The target was a C-glycoside deglycosidase beta subunit domain-containing protein from the Asgard group.

Target sequence: MKIPASILKRLYVKNSLTNLDDGFSFKIKNSLSNGTATSMSPVTVDGTEYALDKIVIRSQDGEVNANDVSESNAFIIKVGVEVEIHVKADPLPDGAHTIGIGLQTKEIGGIAFEVDDEI

Starting minibinder sequence: SDREIMRKIESLLAQIKALLEKYPQARARFQNAYDFAVREVGKGPLKDMLEFLRALLADVRAAVIIEINQ

All structures and effects described here were computed with a structural model, and none was verified by measurement.

The first design carried M49→V in binder helix 3 and was predicted to grip the target more loosely than the starting sequence, which remained the reference. Methionine had rested against the target's I7, whereas valine only grazed I7 and R10. The binder's K43 also lost its packing against target R10. The shorter, branched side chain probably could not reach far enough to cover the isoleucine.

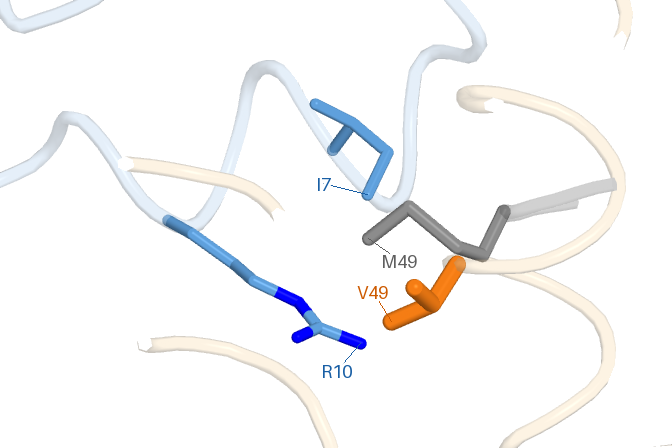
M49→V beside target I7 and R10, with the old side chain in gray, the new one in orange and target residues in blue. In every panel, a dashed line is a polar contact in that particular model; some don't hold up in repeat predictions, and the text doesn't count them.

In the D48→N variant, predicted recognition of the target was far poorer. The helix 3 aspartate had lain against the target's P4 and hydrogen-bonded to its S6. The variant could not be placed reliably, so its contacts were unknown. Since asparagine is nearly the same size, the loss may reflect a need for the carboxylate, a stronger hydrogen-bond acceptor than an amide.

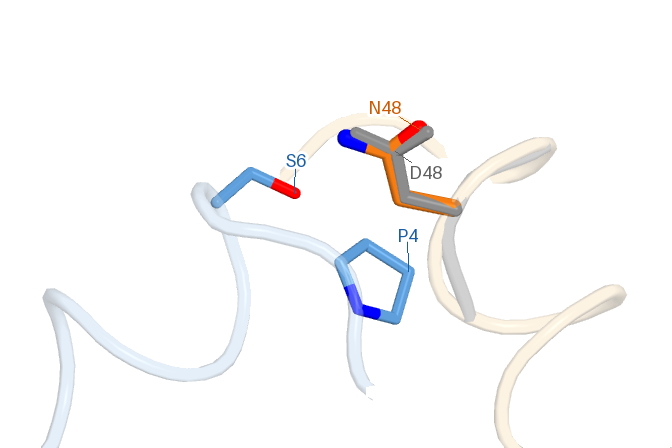
D48→N laid onto the earlier design's pose, with target P4 and S6.

With A55→S, also in helix 3, computed binding went up sharply. Alanine had only brushed the target's M1 and K2. Serine sat against both and hydrogen-bonded to the K2 backbone, while the binder's F30 gained contact with target M1. A small hydroxyl apparently satisfied an exposed backbone group without crowding its neighbours. This design became the reference.

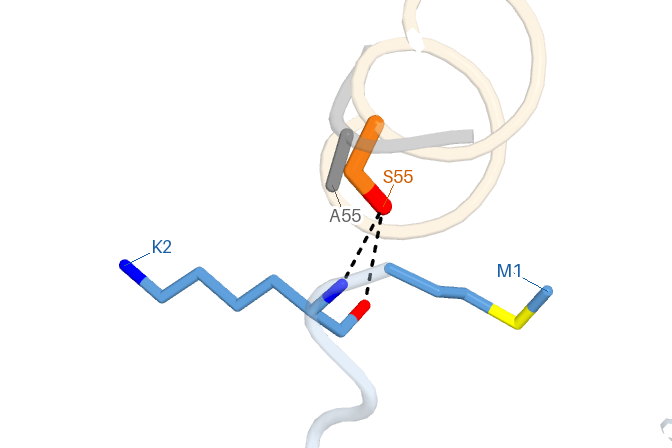
A55→S with target M1 and K2.

Once A33→Q was made in helix 2, the modelled grip was far looser than the reference's. Alanine had touched the target's L32, and their backbones had shared a hydrogen bond. Glutamine reached target M1, L32 and S33, but that bond disappeared, and the binder's F30, F52 and S55 lost their packing against M1. A small side chain probably let the two backbones approach closely.

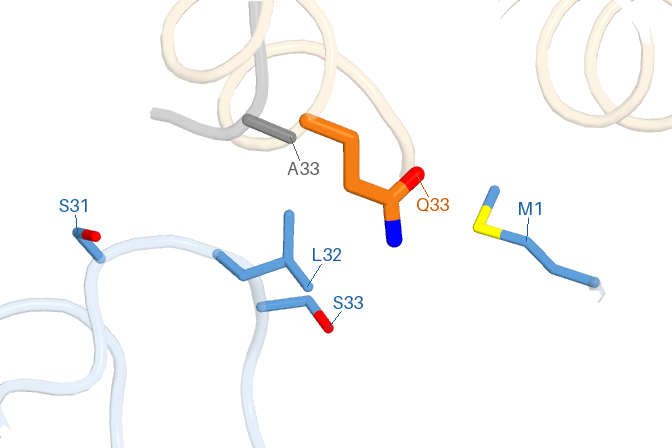
A33→Q with target M1, S31, L32 and S33.

In the N32→G/A33→F/E51→K design, computed recognition was poorer. Glycine gave up the contact with target V79, while lysine, in helix 3, lay against target P4 as glutamate had. Phenylalanine touched the target's M1, L32, S33 and I108, but the backbone bond to L32 was again missing. This fitted a preference for alanine at binder position 33, although the three effects could not be separated.

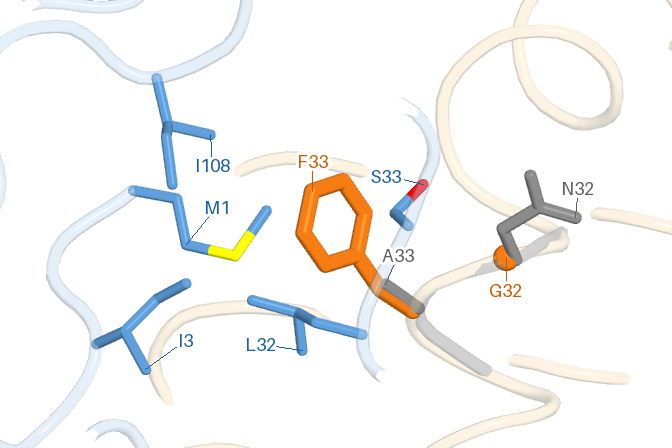
A33→F and N32→G with target M1, I3, L32, S33 and I108, the old binder laid onto the new pose.

With R39→I in helix 2, predicted binding stayed about level, and the reference was kept. Arginine had only skimmed the target's S31, and isoleucine found no lasting partner. The position seemed to contribute little to the interface.

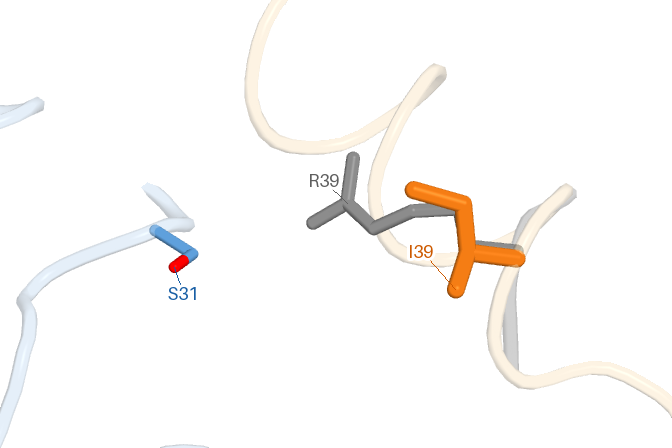
R39→I with target S31.

After F36→I in helix 2, the binder was expected to hold the target far more loosely. The phenyl ring had covered the target's I7, R10, L11 and L32. With isoleucine the binder shifted, the new side chain met target I3, S33 and I108 instead, and binder A33 lost its backbone bond to L32. The broad, flat ring probably helped seat the whole helix on this largely hydrophobic patch.

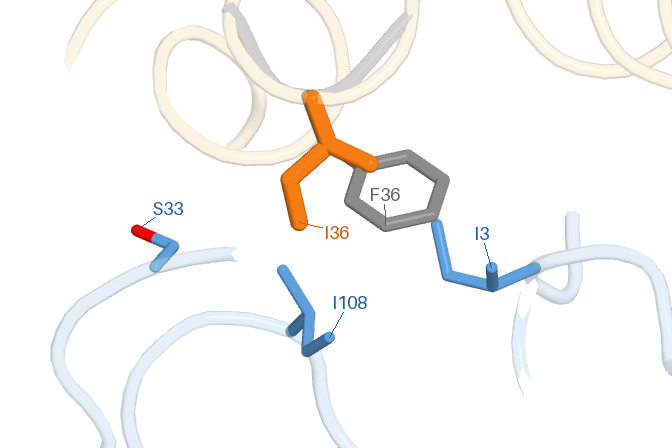
F36→I with target I3, S33 and I108, the old binder laid onto the new pose.

In the P45→H variant, modelled recognition was much poorer. Proline, in the loop between binder helices 2 and 3, had rested on the target's S6. The variant gave no dependable arrangement to inspect. Proline may have held the loop in shape, or histidine may have been too bulky for the space.

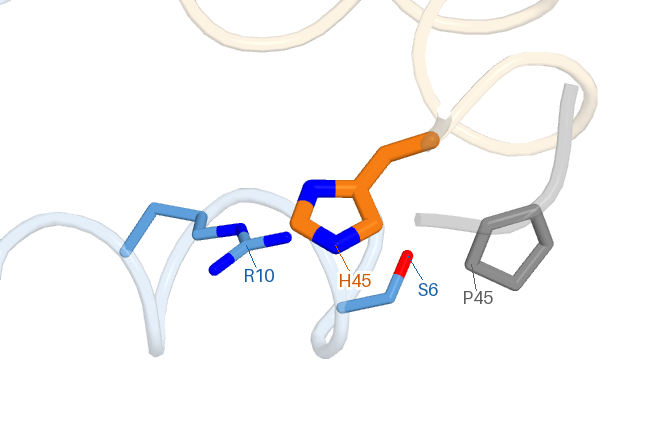
P45→H laid onto the earlier design's pose, with target S6 and R10.

With R29→K/F30→Y/N32→S, all in helix 2, predicted binding went up. Lysine stayed at the fringe, near the target's L32 and S33, and tyrosine kept the aromatic contact with its M1. Serine only grazed target S31, L32 and V79, where asparagine had leaned on V79. These contacts did not explain the gain, and no single substitution could be credited. All three passed into the new reference.

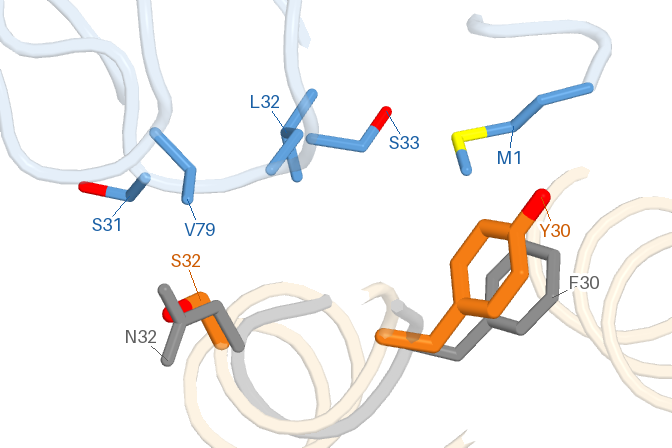
N32→S and F30→Y with target M1, S31, L32, S33 and V79.

Once S32→Q/F36→M/S55→V were made, the computed grip was far looser, and no trustworthy complex emerged. The substitutions removed both the ring that covered the target's I7, R10, L11 and L32 and the hydroxyl that bonded to its K2 backbone. Either loss could have mattered, as could the longer side chain at binder position 32.

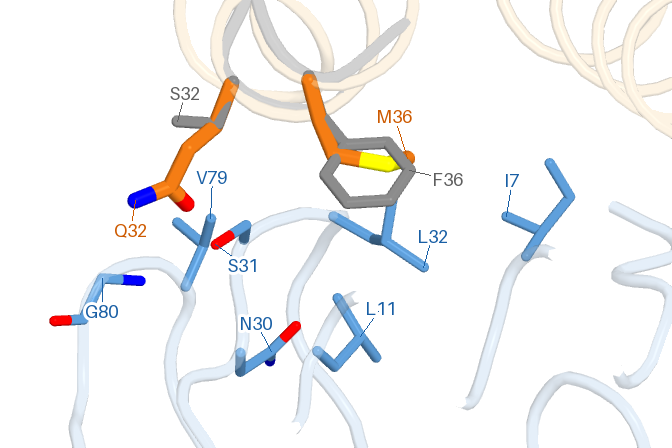
F36→M and S32→Q laid onto the earlier design's pose, with target I7, L11, N30, S31, L32, V79 and G80.

In the D48→S/F52→N/D59→Y design, predicted recognition was far poorer. Along helix 3 of the reference, D48 had bonded to target S6, F52 had nestled among target M1, I3 and I7, and D59 had bonded to the M1 backbone. The variant's placement was too uncertain to assign contacts. A small polar residue at position 52 plausibly suited those hydrophobic partners badly, but that substitution was not tested alone.

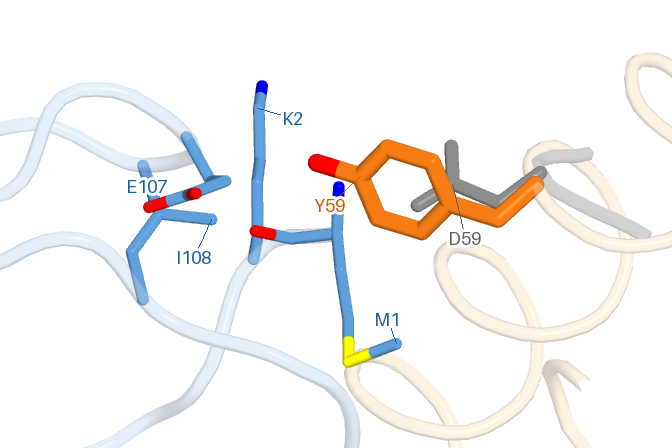
D59→Y laid onto the earlier design's pose, with target M1, K2, E107 and I108.

With S32→D in helix 2, modelled binding fell steeply. Aspartate pressed against the target's V79, which serine had hardly reached, so the added contact did not explain the result. The similarly sized but neutral asparagine had touched V79 in earlier references, which suggested that the cost lay in holding a negative charge against a nonpolar side chain.

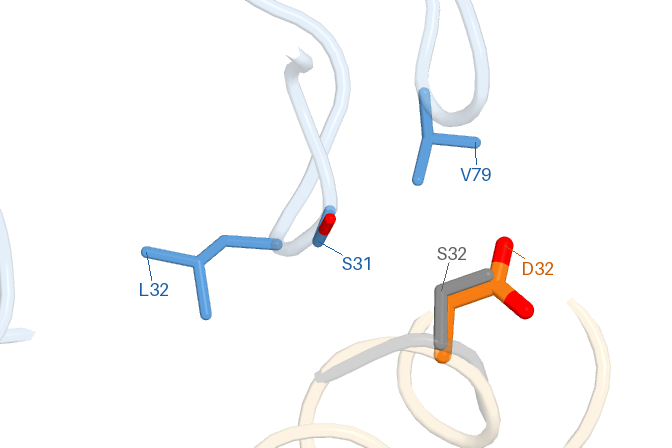
S32→D with target S31, L32 and V79.

Once G44→V was made in the loop after helix 2, the binder was predicted to grip more tightly than the reference. Glycine had made only glancing contact with the target's R10, whereas valine settled against both I7 and R10. It probably extended the hydrophobic cover supplied by the binder's F36 and M49. This design became the reference.

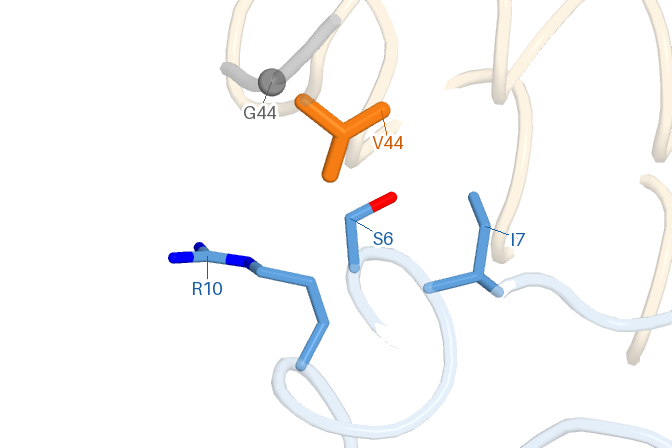
G44→V with target S6, I7 and R10.

In the Y30→V/S32→D/D48→E design, computed recognition was much poorer. Valine lost the ring's contact with target M1, and aspartate again met target V79. Glutamate preserved the contact with target P4 and the bond to S6, but the binder's V44 came away from target I7. S32→D had been very costly alone and might have accounted for the drop, leaving the other two substitutions unresolved.

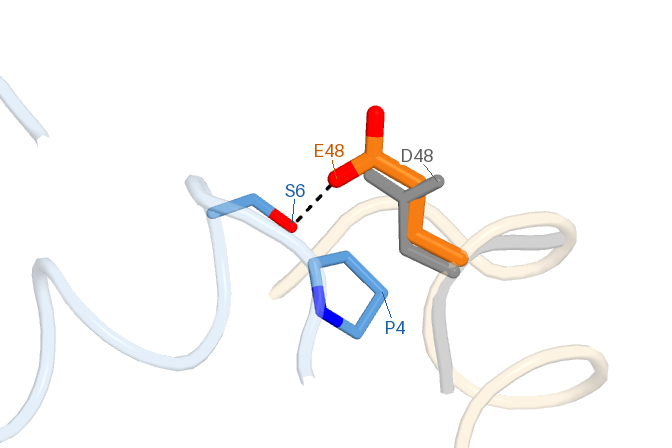
D48→E with target P4 and S6.

With F36→Y, predicted binding dropped sharply. Tyrosine kept contact with the target's I7, L11 and L32, touched S31 and formed a hydrogen bond to the I7 backbone. However, it no longer lay against target R10, and the binder's M49 lost contact with I7. The extra hydroxyl seemed to disturb a close hydrophobic fit by more than its bond repaid.

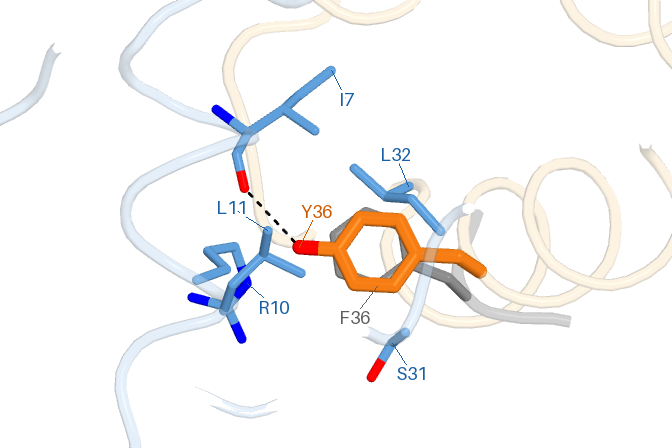
F36→Y with target I7, R10, L11, S31 and L32.

After D59→F in helix 3, the binder was expected to hold the target about as tightly as the reference did. Phenylalanine stayed against the target's M1 but could not bond to its backbone, and binder S55 lost its packing against target K2. Nonpolar contact may have offset those losses, or the bond may have been worth little. The substitution was not carried forward.

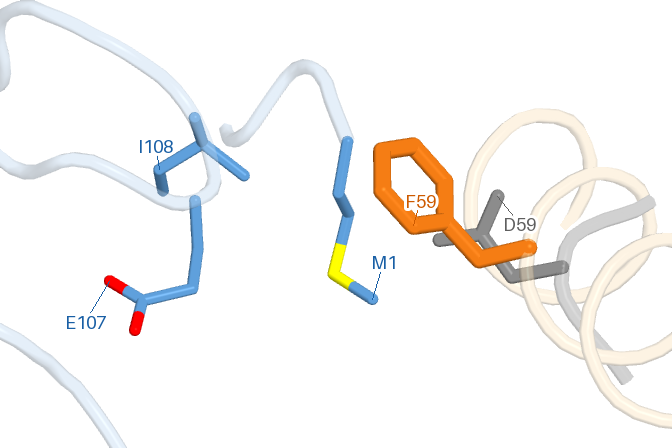
D59→F with target M1, E107 and I108.

In the R39→N/D48→Y/M49→F design, modelled recognition was far poorer. Asparagine made no persistent contact, and phenylalanine met target I7 as methionine had. Tyrosine still touched target P4 but lacked the hydrogen bond to S6. New contacts from binder V44 to target S6 and from binder L56 to target M1 did not compensate. Given the D48→N result, the missing carboxylate was a likely cause, though it was not isolated here.

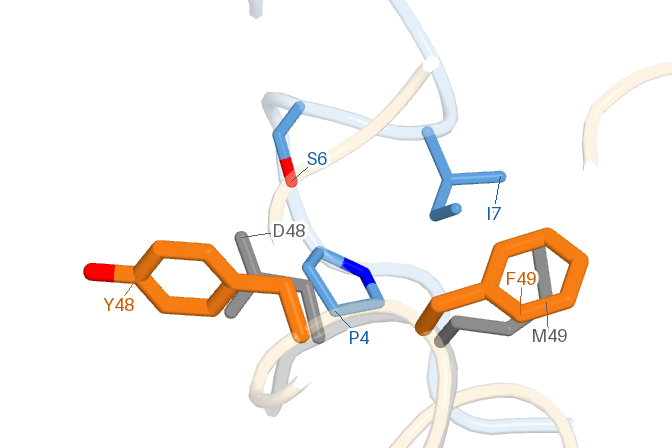
D48→Y and M49→F with target P4, S6 and I7.

The best design of the series carried R29→K/F30→Y/N32→S/G44→V/A55→S. Its predicted binding was far better than that of the start, and its interface was modelled with confidence.

Final minibinder sequence: SDREIMRKIESLLAQIKALLEKYPQARAKYQSAYDFAVREVGKVPLKDMLEFLRSLLADVRAAVIIEINQ

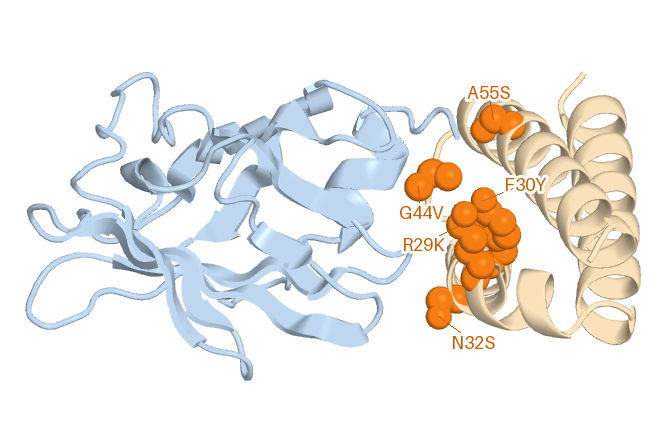
The whole final complex, with the target in pale blue, the binder in pale orange and side chains that differ from the start as orange spheres.

Overall, the predictions favored close nonpolar cover of the target's M1, I3, I7, L11 and L32. In the binder, this meant phenylalanine at position 36, the reach of methionine at 49 and valine over glycine at 44. The binder's F52 and Y30 added aromatic contacts, and its E40 formed a salt bridge with target R10, though none of those three positions was varied alone. Around this core, the favored binder had serine at 55 to bond to the target's K2 backbone, aspartate at 48 to bond to its S6, alanine at 33 to allow the backbone bond with its L32, and proline at 45 in the loop.

Binder positions 39 and 59 each tolerated a hydrophobic replacement. The predictions argued against aspartate at 32, bulk at 33, isoleucine or even tyrosine at 36, histidine at 45, loss of the carboxylate at 48 and valine at 49. They favored added contacts that left the existing packing and backbone bonds in place.